# A nanobody against an archaeal hydrogenase maturation protease

A helical histidine, able both to stack and to hydrogen-bond, lay at the heart of this site, flanked by lysines and phenylalanines. The target was a hydrogenase maturation protease from Candidatus Diapherotrites archaeon, and the binder a nanobody, numbered sequentially along its chain. All structures and binding effects here were computed, and none was measured.

Target sequence: MEASNGKKQVLVFGNPLIENDSIALKVAHFIHKKNGSSFAFEFVNSPEELEKYGKELLIMDAVNGLDRVQVLESLDSIRLAPRITTHDFDLAFNLKLLEKTKRIDKVRIIAIPQEMSVQMAVFSVEKLLKRMKKAK

Starting nanobody: QVQLQESGGGLVQPGGSLRLSCAASGSISGDNIMGWYRQVPGKERELVATITSDDVALFADSARGRFTISRGNAKNTVYLQMNNLKPEDTAVYYCWSIPLTTNSPSTWGQGTQVTVSS

Predicted structure:
């Protein structure tokens, strides 16, 4: 994986008012706090306007049905089990629509198991981000 | 258990400013995230801004550059300073809190109305 600049934007989804939908927000705060991260985090409320963030998107979101943090590398891999939260349904739908209409070229989703402890999620995402930074 | 009470809403003209306050009753122990969301009737709730107990803030795009968020000296009060207000900022603003390191559910207040109109 090649970083295109010195600081890559991570688009963070999640609604802390919905049970088990706050972990991505918490992870973003932990990693942002450490200063010197090669990644900048931004909350996104409206998945319908994702194209304003560019044609190559890096997203972080909580996902049901996973047992570990992983990167989903293509929109075809976004065939996820039905989710409880409306927000997650809206994200997958909008990403597939944007890809089909060619408004985005590439999406990567840092998927965090929604039931994972915050401490383990932070550790796993930090480890993953380090690998993405080093990938060539 | 923490209870949250918002204040500071009101009617303001476009371009004006308001400062919302959120007071927590009871003790907030451990690291937490506090913040604001807003809701226009008939629309989905929108996250506006968040801040941790050590003053690390993150914002939604709609708030960046116009709003600031801060905590009071005792860390049991959160403020949202809203500048250059626009009619689309009209909403009920809710304060909320969630523990940073656990999966406990969030707590939120009853809301304060902000109306931006000439």
């Amino acid at each position: 994986m090649e970083a295109s600049n010195g600081k890559k934007q991570v688009l963070v989804f999640g609604n802390p008012l919905i049970e088990n939908d706050s972990i991505a927000l918490k992870v973003a705060h932990f990693i942002h706090k450490k200063n010197g991260s090669s990644f900048a985090f931004e909350f996104v409320n409206s998945p319908e306007e994702l194209e304003k963030y560019g044609k190559e998107l890096l997203i972080m979101d909580a996902v049901n049905g996973l047992d570990r943090v992983q990167v989903l590398e293509s929109l075809d891999s976004i065939r996820l089990a039905p989710r409880i939260t409306t927000h997650d349904f809206d994200l997958a739908f909008n990403l597939k629509l944007l890809e089909k209409t060619k408004r985005i070229d590439k999406v990567r989703i840092i998927a965090i198991p929604q039931e994972m402890s915050v401490q383990m999620a932070v550790f796993s995402v930090e480890k993953l981000l380090k690998r993405m930074k080093k990938a060539k | 258990q923490v209870q949250l009470q918002e204040s500071g809403g009101g009617l303001v003209q476009p371009g004006g400013s308001l400062r919302l306050s959120c007071a927590a009753s009871g003790s907030i122990s451990g690291d937490n995230i506090m913040g604001w969301y807003r809701q226009v009737p008939g629309k989905e709730r929108e996250l506006v801004a968040t801040i941790t107990s050590d003053d690390v803030a993150l914002f939604a795009d709609s708030a960046r550059g116009r709003f600031t968020i801060s905590r009071g000296n005792a860390k049991n009060t959160v403020y949202l300073q809203m500048n250059n207000l626009k009619p689309e900022d009209t909403a009920v603003y809710y304060c909320w809190s969630i523990p940073l390191t656990t999966n406990s559910p969030s707590t939120w207040g009853q809301g304060t109305q902000v109306t931006v109109s000439s």

Each variant was compared with the parent sequence, meaning the best design up to that point. Replacements always refer to the nanobody.

## CDR2 and CDR3 around the target's His29

T50L + L100W altered both loops. The binder's Thr50 had hydrogen-bonded to the target's His29 and touched Phe43, while Leu100 lay against the target's Lys26 and Phe30. Predicted binding was greatly reduced, and no reliable pose emerged. Leucine cannot make the threonine's hydrogen bond and tryptophan needs more room, so either could have been responsible.

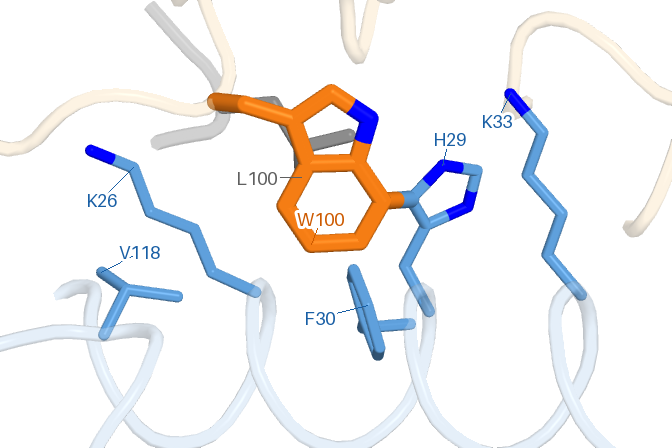
L100W beside the target's Lys26, His29 and Phe30, with the old side chain gray, the new one orange and target residues blue. In every panel, a dashed line is a polar contact in that particular model; a bond that most other predictions lack is treated as absent in the text.

In L58N + S104P, the original Leu58 had nestled among the target's Ala28, His29, His32 and Phe43, whereas Ser104 had no lasting contact. Predicted binding fell sharply, leaving the pose uncertain. A polar amide probably suited this largely nonpolar patch poorly, although proline may also have distorted CDR3.

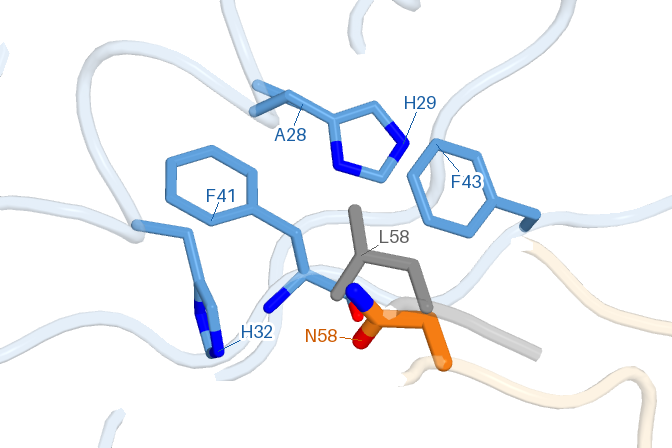
L58N with the target's Ala28, His29, His32 and Phe43.

F59I + L100I replaced a phenylalanine that grazed the target's Glu42 and Phe43, along with the leucine beside Lys26 and Phe30. Predicted binding was reduced. Without a dependable pose, the contacts offered no explanation.

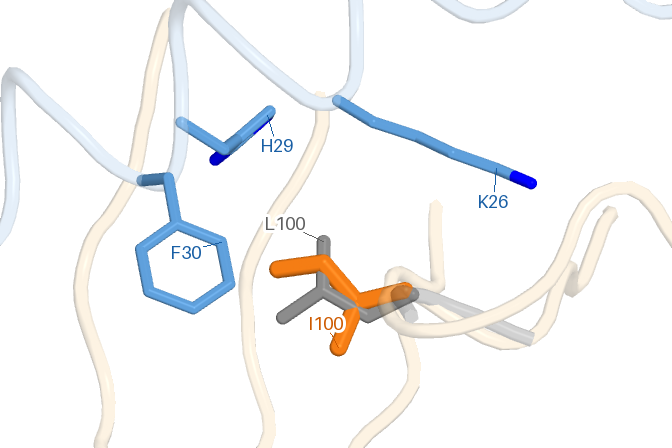
L100I near the target's Lys26, His29 and Phe30.

L58S + W96I changed the leucine by the target's His29 and a tryptophan that rested against Pro16. The result was a large reduction in predicted binding, with no trustworthy pose. Both replacements removed nonpolar surface, which plausibly weakened the packing.

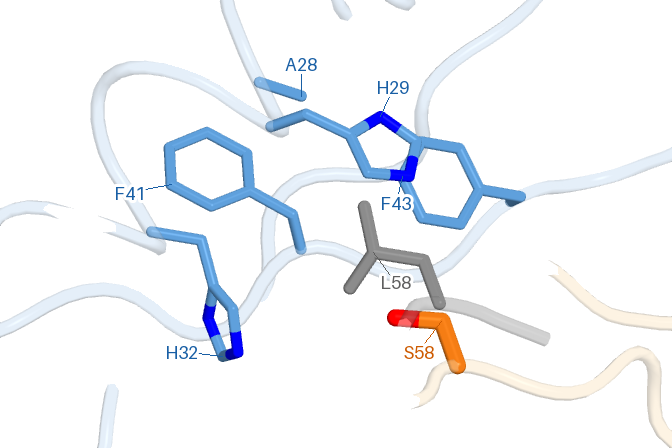
L58S among the target's Ala28, His29, His32 and Phe43.

L58V alone shortened the side chain facing the target's Ala28, His29, His32 and Phe43. Predicted binding was reduced, and the complex could not be placed reliably. Valine is still hydrophobic, so this position probably needed reach as well.

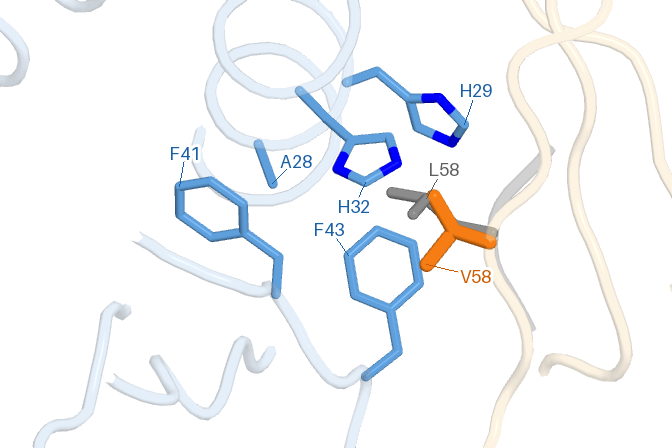
L58V facing the target's Ala28, His29, His32 and Phe43.

T50H + D54E exchanged the threonine bonded to the target's His29 and the aspartate paired with Lys33. Predicted binding was essentially unchanged. The binder's His50 still hydrogen-bonded to His29 and now touched Leu25, while Glu54 retained the salt bridge. Preserving both polar interactions may explain the tolerance, but the parent sequence stayed.

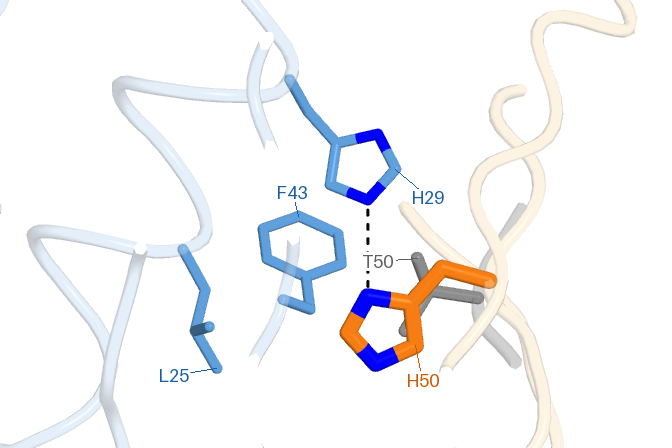
T50H with the target's Leu25, His29 and Phe43.

T50K put a long, positive side chain where threonine had met the target's His29 and Phe43. Predicted binding dropped steeply, with no settled pose. Burying a charge there was probably costly. Across the replacements at position 50, a compact, mostly uncharged hydrogen-bonding group appeared to fit best.

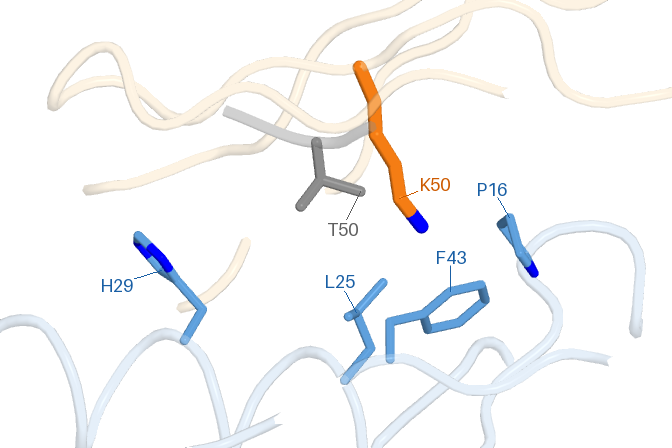
T50K amid the target's Pro16, Leu25, His29 and Phe43.

## The CDR3 backbone at the target's Lys26

P99G replaced a proline whose backbone hydrogen-bonded to the target's Lys26. Predicted binding was improved, and this variant became the parent sequence. Gly99 kept the bond, while the binder's Trp96 gained contact with the target's Leu25, and Trp108 with Pro16. The binder's Thr50 and Leu58 lost touch with Phe43, and Tyr37 with Leu17. Glycine's flexibility may have let the loop settle differently around its backbone anchor.

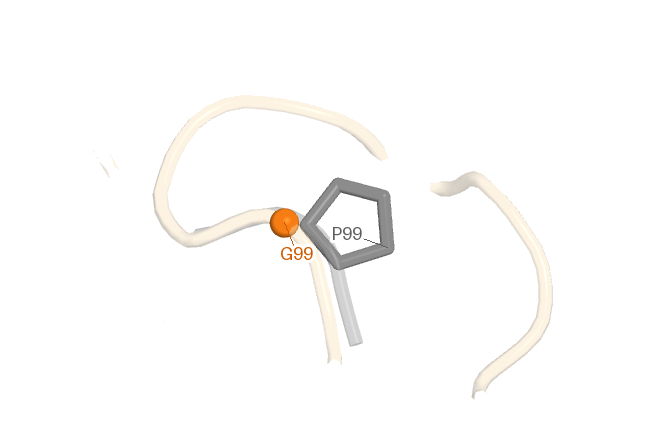
P99G, with no target residue close enough to be drawn.

## CDR2 along the target's helix and strand

T52I + D54S changed a threonine lying against the target's His29 and the aspartate salt-bridged to Lys33. Predicted binding was greatly reduced, and the pose became unreliable. Serine gave up the charge pair and isoleucine may have crowded His29, but their effects could not be separated.

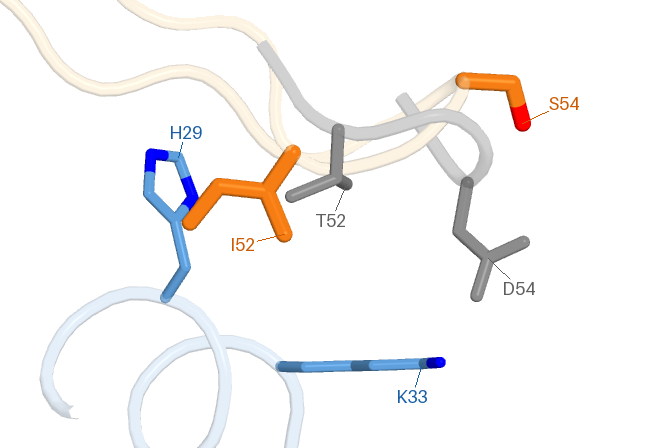
T52I + D54S laid onto the parent's pose, beside the target's His29 and Lys33.

F59L removed the aromatic ring that only brushed the target's Glu42 and Phe43. Predicted binding was reduced. Leu59 made no persistent target contact, and such marginal contacts explained little. Since both aliphatic replacements here occurred in poorer variants, phenylalanine may have supported the nanobody's own structure.

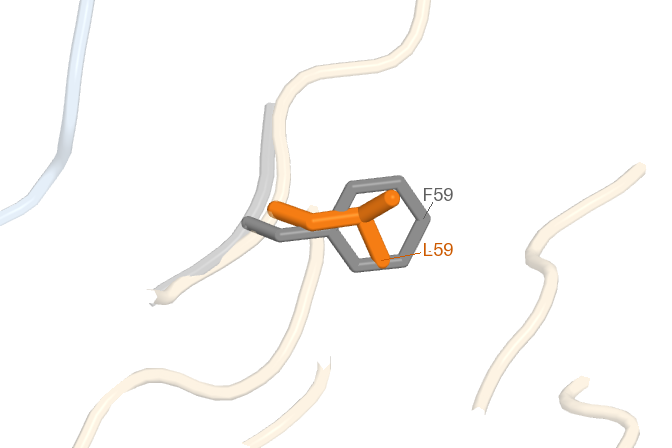
F59L, with no target residue within drawing range.

L58I + L100M replaced the leucine now touching the target's Ala28, His29 and His32, and the one against Lys26 and Phe30. Predicted binding was improved, and both replacements were carried forward. Ile58 kept Ala28 and His29, left His32, and reached Leu25 and Phe41, while Met100 preserved its predecessor's contacts. The binder's Phe59 formed a backbone-to-backbone hydrogen bond with the target's Phe43, and Asp61 a backbone hydrogen bond with Glu42. The binder's Thr101 left Phe30 and took over Thr102's backbone bond to Lys26. Isoleucine's shape may have seated CDR2 closer to the strand, though neither replacement was tested alone.

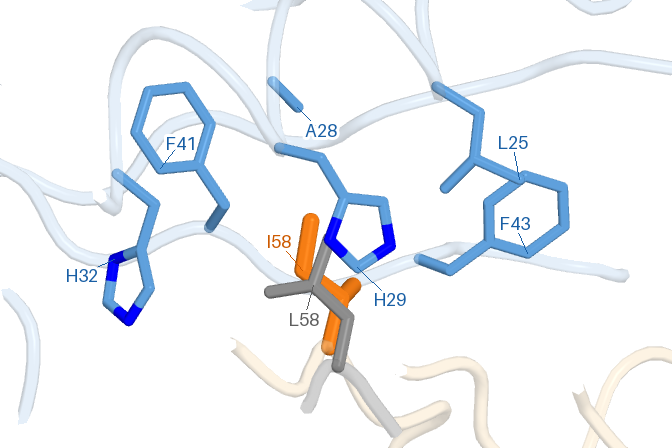
L58I among the target's Leu25, Ala28, His29 and Phe41.

## The loop edges and the target's Val118

T102S removed a methyl group from a threonine that touched the target's Ser117 and hydrogen-bonded to the backbone of Val118. Predicted binding was greatly reduced. Ser102 instead made a backbone hydrogen bond to Lys26. The binder's Ile58 lost the target's Leu25 and Trp108 lost Pro16, although Tyr37 regained Leu17. In this parent, the methyl may have helped hold CDR3 in position.

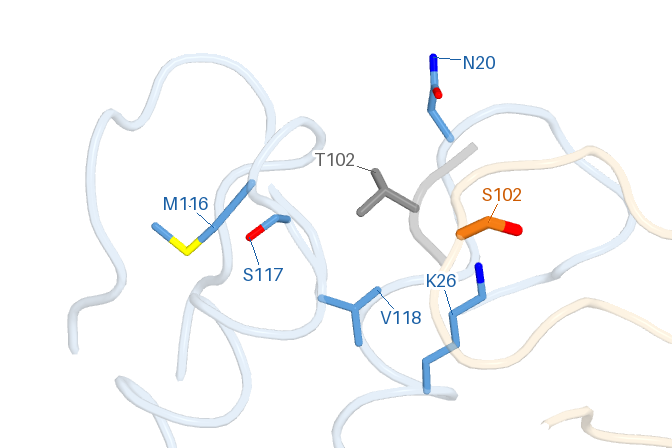
T102S with the target's Lys26, Ser117 and Val118.

A57T + T102S combined that replacement with one at an alanine skimming the target's His29 and His32. Predicted binding again fell a long way. Thr57 remained peripheral, and Ser102 kept the Val118 bond but not the Ser117 contact. The binder's Ile58 traded the target's Leu25 for Glu42, Met100 lost Lys26, and Val56 lost its backbone bond to His29. The hydroxyl's bond alone was apparently not enough to preserve the interface.

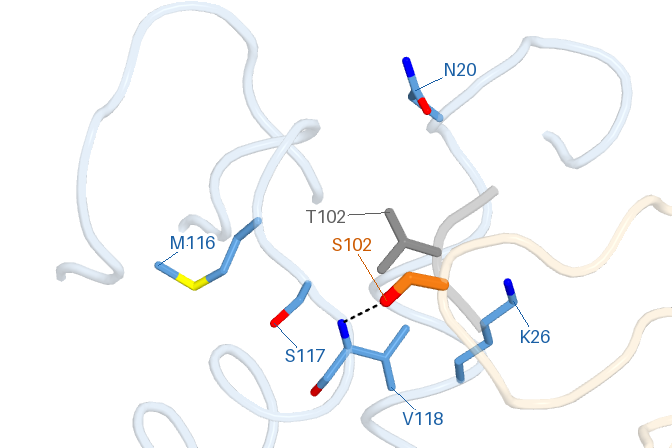
T102S, from A57T + T102S, near the target's Lys26, Ser117 and Val118.

T52S + T101F changed the threonine against the target's His29 and the one whose backbone bonded to Lys26. Predicted binding was improved, making this the new parent sequence. Ser52 still touched His29, while Phe101 lay against the target's Phe30, Val118 and Gln119. The binder's Met100 released Phe30, and Thr102 left Ser117 and Val118. The new ring covering a nonpolar patch was the likelier cause, but serine may have contributed.

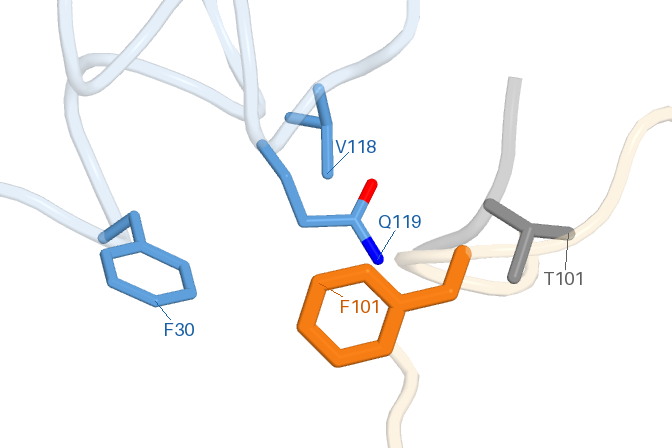
T101F against the target's Phe30, Val118 and Gln119.

G30P + D55G altered CDR1 and CDR2 residues that had no sustained target contact. Predicted binding was about the same, and the parent sequence was retained. Neither new residue engaged the target, which probably explained the indifference.

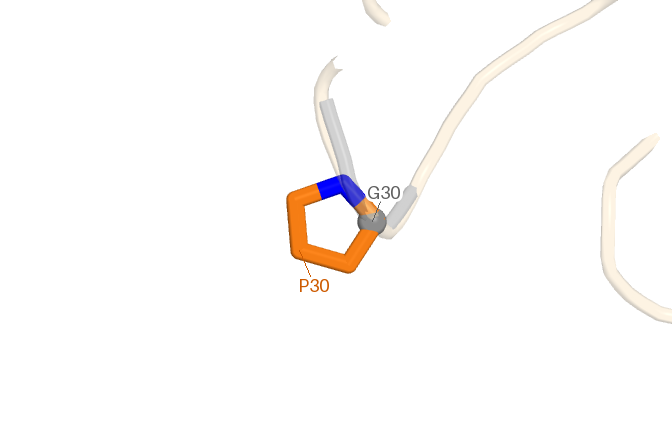
G30P, with no target residue near enough to be shown.

A57R + T102S replaced residues that now only glanced off the target's His29 and Lys26, respectively. Predicted binding was effectively unchanged, so neither was kept. Arg57 stayed marginal, Ser102 made a backbone bond to Lys26, and the binder's Val56 gained packing against His29. Thr102 may have mattered less once Phe101 occupied the Val118 patch, though compensation by arginine could not be excluded.

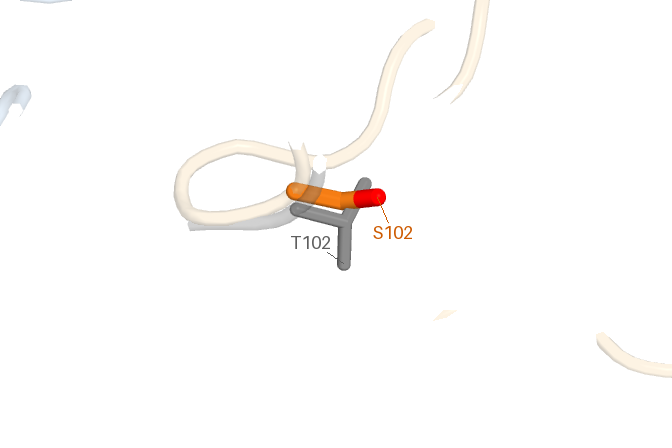
T102S, from A57R + T102S, with no target residue close enough to appear.

## The interface as a whole

The best design carried T52S + L58I + P99G + L100M + T101F. Its predicted binding was greatly improved over the start, with a confidently modelled interface.

Final nanobody: QVQLQESGGGLVQPGGSLRLSCAASGSISGDNIMGWYRQVPGKERELVATISSDDVAIFADSARGRFTISRGNAKNTVYLQMNNLKPEDTAVYYCWSIGMFTNSPSTWGQGTQVTVSS

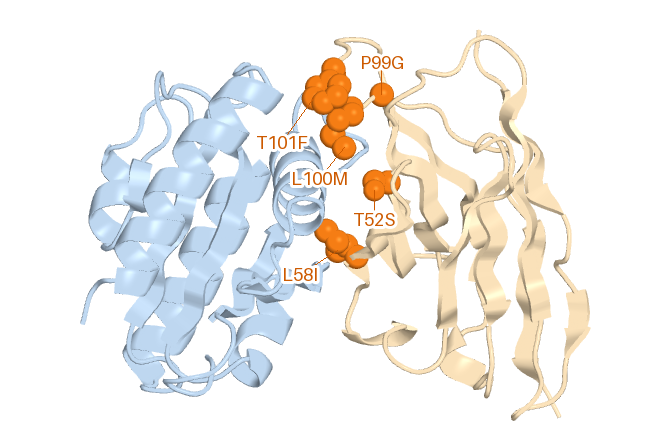
The final complex, with the target pale blue, the binder pale orange and the changed side chains as orange spheres.

Around the target's His29, the predictions favored a compact hydrogen-bonding side chain at binder position 50, a small residue at 52, and isoleucine at 58 reaching Leu25 and Phe41. They favored an acid at 54 opposite the target's Lys33, and phenylalanine at 59, whose backbone paired with the strand. Framework residues completed the modelled interface: Asp61 and Arg64 formed salt bridges with the target's Lys52 and Glu42, and Trp108 covered Pro16 and Leu17.

In CDR3, the predictions favored keeping Trp96 over the target's Pro16 and Leu25, with glycine at 99 bonding through its backbone to Lys26. The best combination also placed flexible methionine at 100 along that lysine, and an aromatic ring at 101 against Phe30 and Val118.

The predictions argued against lysine at 50, shorter or polar side chains at 58, leucine at 59, and serine at 102 while that position leaned on the target's Ser117 and Val118. More tentatively, because they appeared only in pairs, they disfavored leucine at 50, isoleucine at 52 or 59, loss of the charge at 54, and tryptophan or isoleucine at 100.